Researcher: The target is a UPF0223 family protein from Bacillaceae: MSDQVYFPISQNWSTEEVIDVVQFFEVVHQAYMKGASREEIMSAYRAFQQVVPSKSEEKQHFKEYEKQSGEIPFYVVRNAKQAKAGAIIRMN

The starting antibody Fv, with its heavy (H:) and light (L:) chains each numbered sequentially, is: VH: EVQLLESGGGLVQPGGSLRLSCAVSGIDFDSPLQNWVRQAPGKGLEWIGIILLLLGKNYATWAKGRFTISRDNSKNTVYLQMNSLRAEDTAVYYCARPPRDPESPASFLLWGQGTLVTVSS VL: DIQMTQSPSSVSASVGDRVTITCQSSPSNVKILKSWYQQKPGKAPKLLIYEASKLQSGVPSRFSGSGSGTDFTLTISSLQPEDFATYYCGGFNLGIGYGTFGGGTKVEIK

Modeller: All structures and binding outcomes here are computational estimates, and none has been measured.

Researcher: Claim: with H:P98→N and L:I96→L, predicted binding stays about the same. True or false?

Modeller: False; it is weaker. H:P98 in CDR-H3 only grazes target T15, and L:I96 in CDR-L3 has no steady contact. The variant cannot be placed reliably, and those sparse contacts don't explain why.

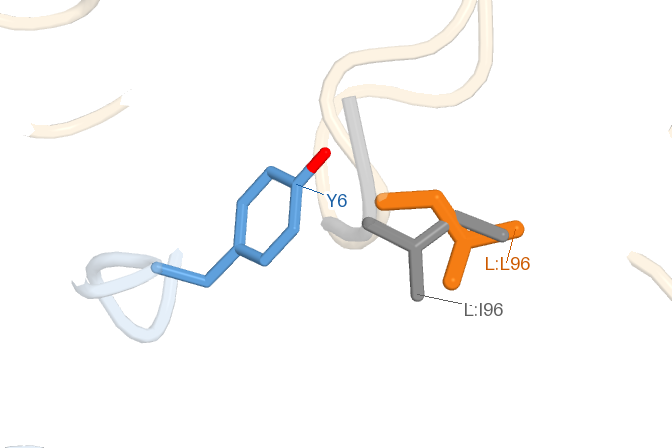
L:I96→L overlaid on the earlier pose near target Y6, with the old side chain gray, the new one orange and target residues blue. Throughout, dashed lines are the polar contacts of just the one model drawn; the text counts only contacts that most of the models share.

Researcher: True or false: H:P105→G is predicted to bind less tightly than the starting design.

Modeller: True. This CDR-H3 proline rests against target S14, T15 and V18, and with glycine the pose is uncertain. Losing the ring probably costs both contact surface and loop stiffness.

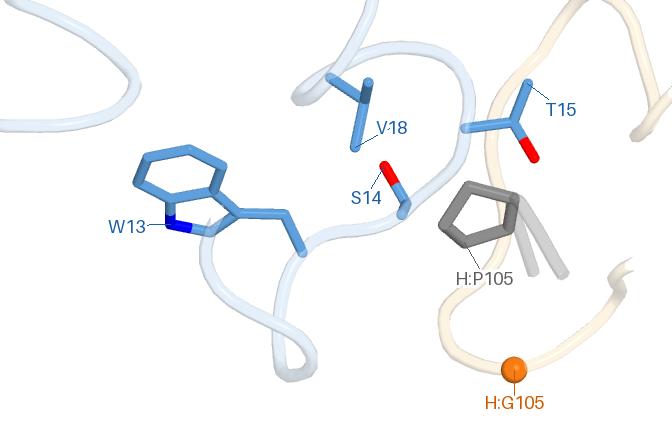
H:P105→G overlaid on the earlier pose, with target W13, S14, T15 and V18.

Researcher: Would H:L55→N be expected to bind less well than the start?

Modeller: Yes, far less well. H:L55 in CDR-H2 lies against target F7, E26 and H29, and its backbone hydrogen-bonds to E26. No dependable pose emerges with asparagine, whose polar amide seems a poor substitute for leucine beside aromatic rings.

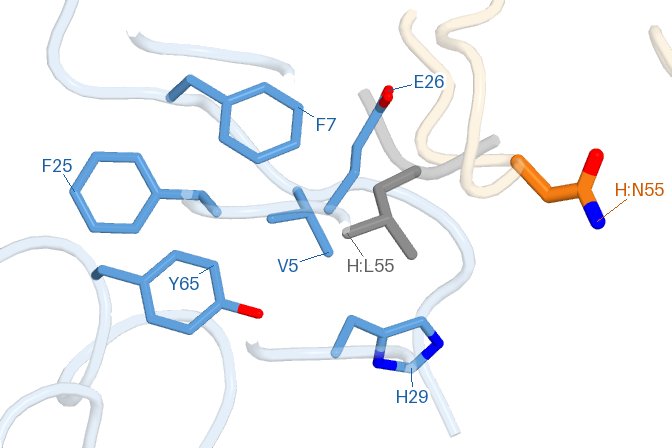
H:L55→N with target F7, F25, E26 and H29.

Researcher: Good or bad for predicted binding: L:Y98→H?

Modeller: Neither. Tyrosine and histidine both lack a steady target contact at this CDR-L3 position, which may be why the exchange matters little. The starting design remains the best design so far.

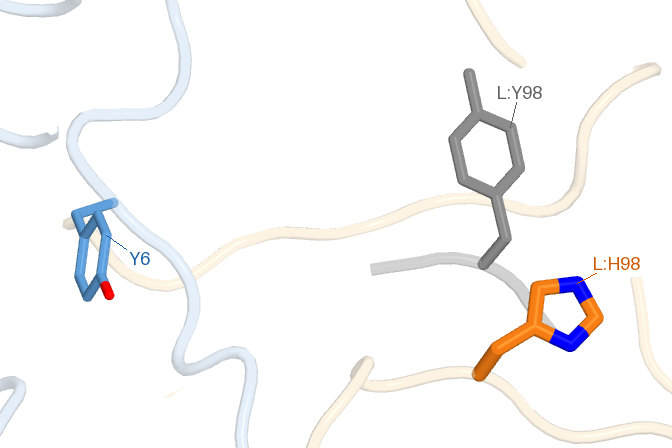
L:Y98→H near target Y6.

Researcher: Claim: H:L55→P with L:I96→V leaves modelled binding about equal. True or false?

Modeller: False; it is worse, and the pose is unresolved. Proline has no backbone NH and restricts the loop, so it could disturb H:L55's hydrogen bond and packing at target E26. L:I96 has no steady contact to lose, but the two swaps can't be separated.

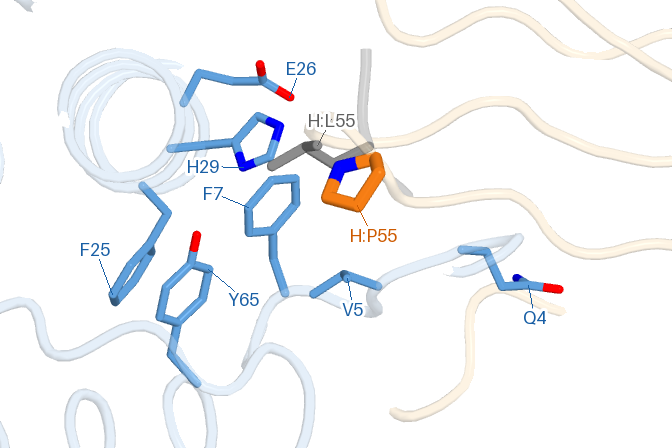
H:L55→P overlaid on the earlier pose, with target F7, F25, E26 and H29.

Researcher: True or false: L:G95→S weakens predicted binding.

Modeller: False; it strengthens it greatly, and this becomes the best design so far. The CDR-L3 glycine skims target F7, I9 and Q11, and serine only skims Y6 and P8. But the pose shifts: in CDR-H1, H:P32 gains target T15 and V18 and H:L33 gains I9, while H:L53 loses Q23. The benefit looks indirect, perhaps from a less flexible loop seating the antibody differently.

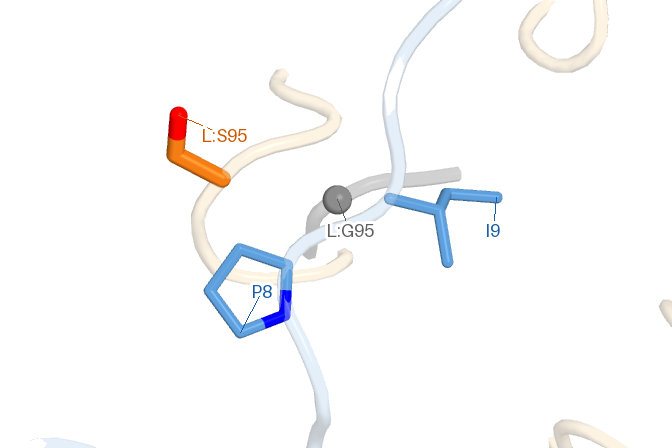
L:G95→S with target P8 and I9.

Researcher: Would adding H:K57→Q and H:P105→T to that serine design lower predicted binding?

Modeller: Yes, sharply. In the shifted pose, H:K57 lies against target D3 and forms a backbone-to-backbone hydrogen bond with V5, while H:P105 meets Q11. The variant has no trustworthy placement. Losing either a positive charge beside aspartate or proline's rigidity could contribute.

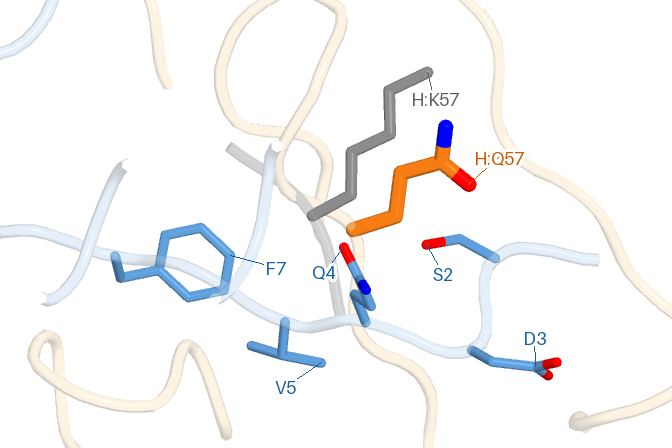
H:K57→Q with target D3, Q4 and V5.

Researcher: Good or bad in the predictions: H:L53→H with L:S95→Y?

Modeller: Very bad. H:L53 covers target I19 and V22, a hydrophobic helix patch that should suit leucine more than polar histidine. Tyrosine also adds bulk where L:S95 just brushes target Y6 and P8. With the new pose uncertain, either could be responsible.

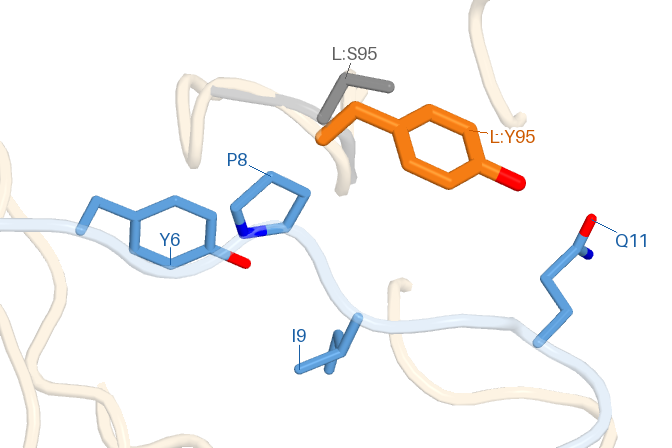
L:S95→Y overlaid on the earlier pose, with target Y6, P8, I9 and Q11.

Researcher: Claim: H:L55→I with H:K57→Q is expected to bind about as well as the best design so far. True or false?

Modeller: False; it falls behind. Isoleucine keeps target H29 but loses leucine's packing and backbone hydrogen bond at E26. Glutamine loses target D3 and the hydrogen bond to V5, which it now only brushes. The pose moves, and H:P32, H:L52 and H:Y59 lose target V18, Y6 and Q4, respectively.

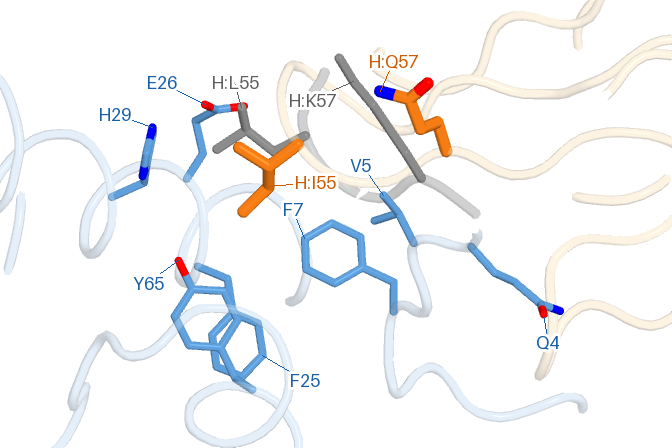
H:L55→I and H:K57→Q with target V5, F7, E26 and H29.

Researcher: True or false: L:L94→A with L:S95→Y gives weaker modelled binding.

Modeller: True, much weaker, with no convincing pose. L:L94 in CDR-L3 nestles against target I9 and Q11 and hydrogen-bonds to Y6 through its backbone. Alanine removes most of that hydrophobic side chain, though the neighboring tyrosine may do harm too.

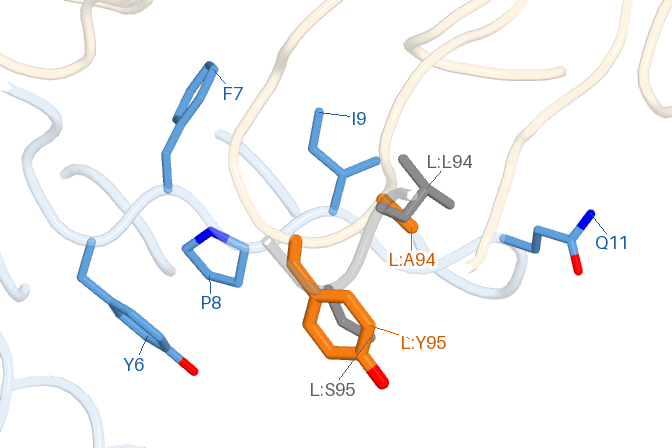
L:L94→A and L:S95→Y with target Y6, P8, I9 and Q11.

Researcher: Would H:L55→H be predicted to bind less well?

Modeller: Yes, by a wide margin. Leucine sits against target E26 and H29, whereas the histidine variant finds no reliable fit. Together with the asparagine result, this suggests the site prefers a nonpolar side chain despite those polar neighbors.

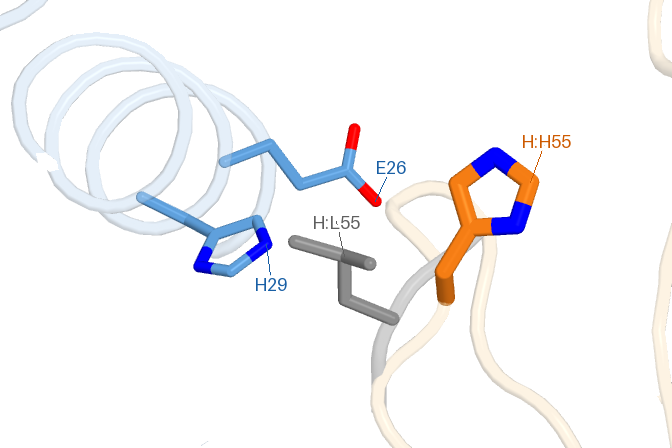
H:L55→H overlaid on the earlier pose, with target E26 and H29.

Researcher: Good or bad for computed binding: H:Y59→F with L:L94→Y?

Modeller: Very bad. H:Y59, which touches target Q4, loses its hydroxyl, and a large ring replaces L:L94 beside target I9 and Q11. Crowding is plausible, but the pose is too uncertain to show it, and neither swap appears alone.

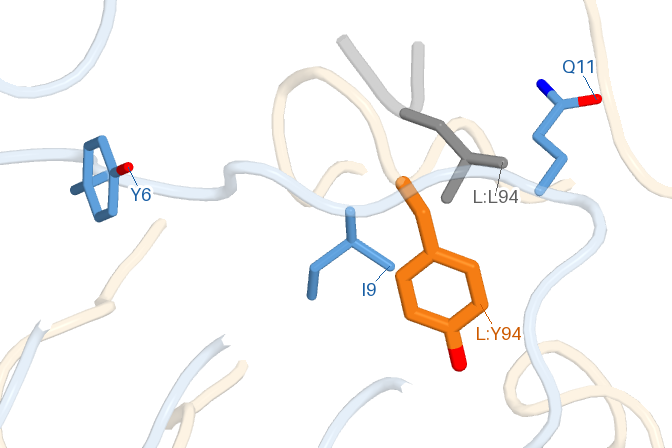
L:L94→Y with target Y6, I9 and Q11.

Researcher: Claim: H:L55→N with L:L33→A leaves predicted binding about level. True or false?

Modeller: False; it drops steeply, and the placement is unclear. The leucines replaced contact target E26 and H29 from CDR-H2, and Q11 from CDR-L1. H:L55→N is already very unfavorable in the starting design, so this says little about the alanine.

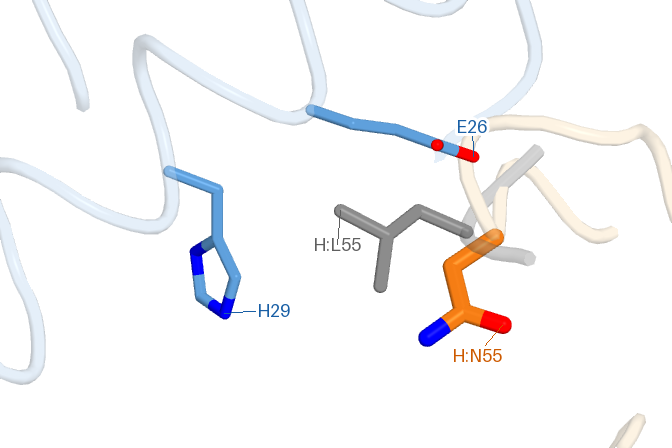
H:L55→N overlaid on the earlier pose, with target E26 and H29.

Researcher: True or false: H:L55→I with H:P105→G is expected to bind less tightly.

Modeller: True. Isoleucine keeps the backbone hydrogen bond and packing at target E26, trading H29 for V5 and F25, while glycine loses proline's contact with Q11. In the altered pose, H:L53 gains target Q23 and E26 and L:L94 gains T15, but H:P32 loses T15 and V18 and H:L33 loses I9. The new contacts apparently don't compensate.

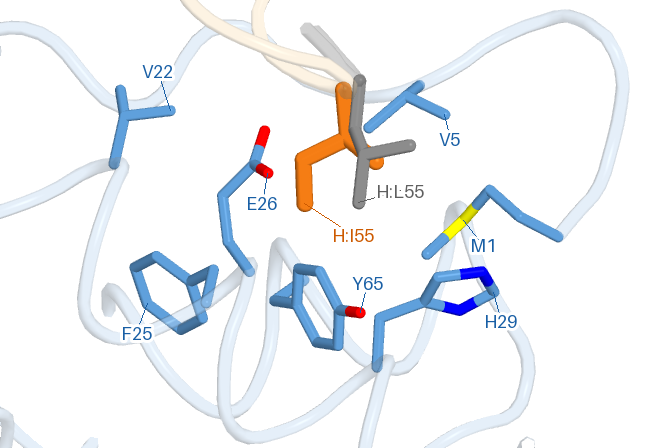
H:L55→I with target V5, F25, E26 and H29.

Researcher: Would H:D101→N with L:L33→N lower modelled binding?

Modeller: Yes, greatly. H:D101 in CDR-H3 grazes target T15 and L:L33 leans on Q11, but neither asparagine holds a steady contact. The antibody shifts, gaining contacts at target E26, T15 and V18 through other residues, yet again losing those of H:P32 with T15 and V18 and H:L33 with I9.

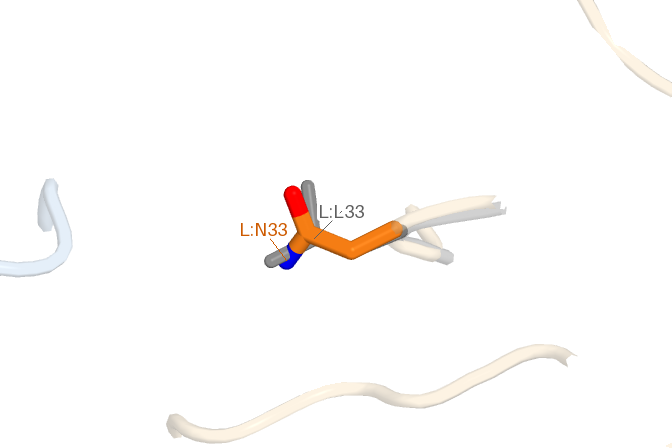
L:L33→N with the old binder overlaid on the new pose and no target residue close enough to draw.

Researcher: Good or bad for predicted binding: L:I96→Y with L:G97→A?

Modeller: Very bad. Both original CDR-L3 residues only brush target Y6, and the variant has no well-defined pose. Added bulk might distort the loop carrying L:L94 and L:S95, but the contacts don't settle it.

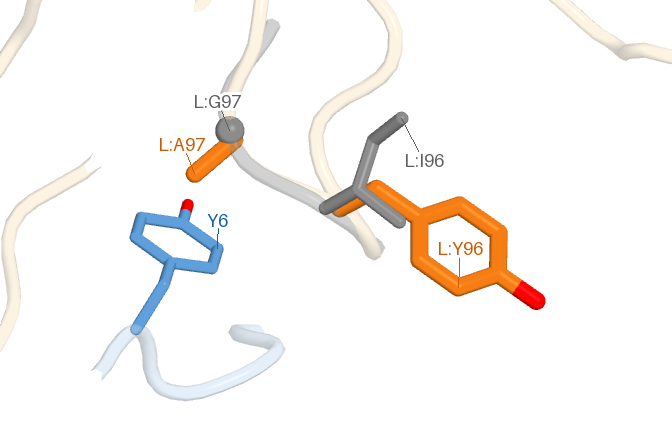
L:I96→Y and L:G97→A overlaid on the earlier pose near target Y6.

Researcher: Claim: H:G56→F with H:S104→G is predicted to bind about as well as the best design so far. True or false?

Modeller: False; it binds better in the model, and both swaps are kept. H:G56 in CDR-H2 merely skims target V5, Y6 and F7, whereas phenylalanine fits against Y6, F7, P8, V22, F25 and Y65, a largely hydrophobic patch spanning loop and helices. As the pose adjusts, H:L33 and H:I50 gain target F7 and H:N58 gains V5, while H:L52 loses Y6, H:Y59 loses Q4 and H:K57 loses its hydrogen bond to V5. Heavy-chain position 104 has no steady contact either way, so the ring is the likelier cause, though no design isolates it.

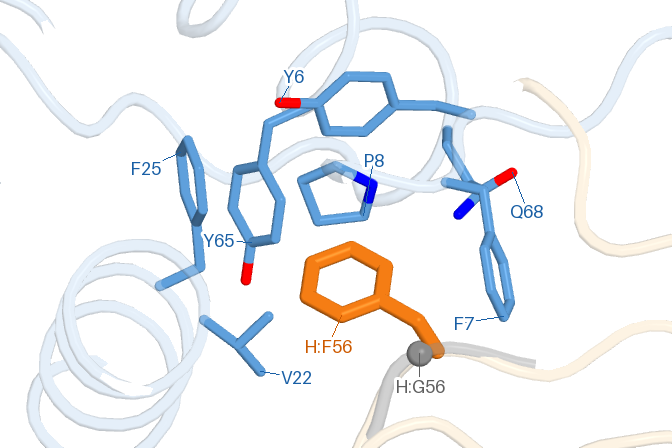
H:G56→F with target Y6, F7, P8, V22, F25 and Y65.

Researcher: True or false: adding H:N58→L to that design weakens predicted binding.

Modeller: True, greatly. The CDR-H2 asparagine contacts target V5, while leucine contacts Y6 in a shifted pose. H:L53 gains target Q23 and L:K31 gains a backbone hydrogen bond to Q11, but H:P32 loses T15 and H:L33 loses F7 and I9. Extra hydrophobicity here seems to unseat useful packing elsewhere.

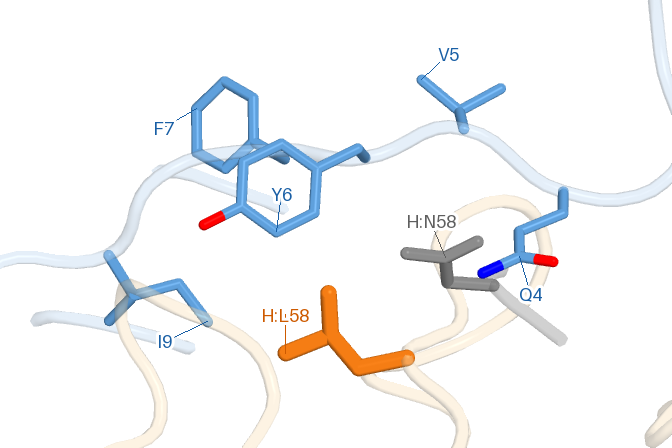
H:N58→L with target V5, Y6, F7 and I9.

Researcher: Which design is best overall?

Modeller: The one carrying L:G95→S, H:G56→F and H:S104→G. It has a confidently modelled interface and is predicted to bind far better than the start: VH: EVQLLESGGGLVQPGGSLRLSCAVSGIDFDSPLQNWVRQAPGKGLEWIGIILLLLFKNYATWAKGRFTISRDNSKNTVYLQMNSLRAEDTAVYYCARPPRDPEGPASFLLWGQGTLVTVSS VL: DIQMTQSPSSVSASVGDRVTITCQSSPSNVKILKSWYQQKPGKAPKLLIYEASKLQSGVPSRFSGSGSGTDFTLTISSLQPEDFATYYCGGFNLSIGYGTFGGGTKVEIK

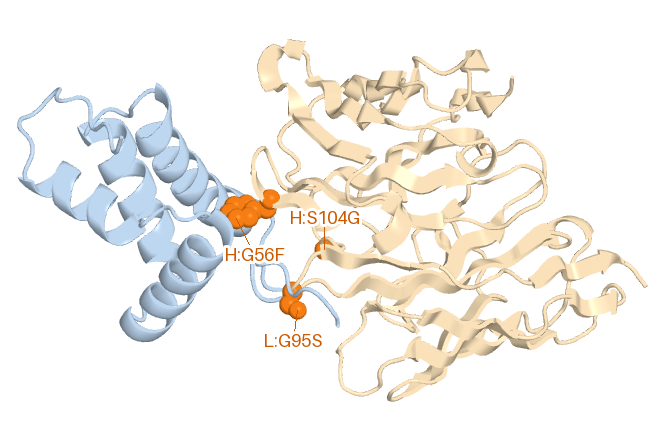
The final complex, with the target pale blue, the binder pale orange and side chains that differ from the start as orange spheres.

Researcher: What does this target want from a binder?

Modeller: The predictions favor hydrophobic coverage of its N-terminal loop and the adjoining helix. An aromatic H:F56 spans target Y6, F7, P8, V22, F25 and Y65. Around it, H:L33, H:I50 and H:L52 converge on target F7, H:L53 covers I19 and V22, and H:P32 covers T15, V18 and I19. Leucine is preferred at H:55, against target F25, E26 and H29, while L:L94 and H:P105 meet I9.

Polar contacts complete the interface: H:L54's backbone bonds to target E26, H:R100 forms a salt bridge with E16, and H:R100 and H:D101 hydrogen-bond to T15. Small serine is favored at L:95, apparently for its effect on the pose, and asparagine over leucine at H:58.

The predictions argue against polar side chains at H:55, glycine at H:105, and swaps that pull H:P32 and H:L33 off the target. Introducing tyrosine at L:94, L:95 or L:96 also looks unfavorable, though that evidence comes only from paired swaps.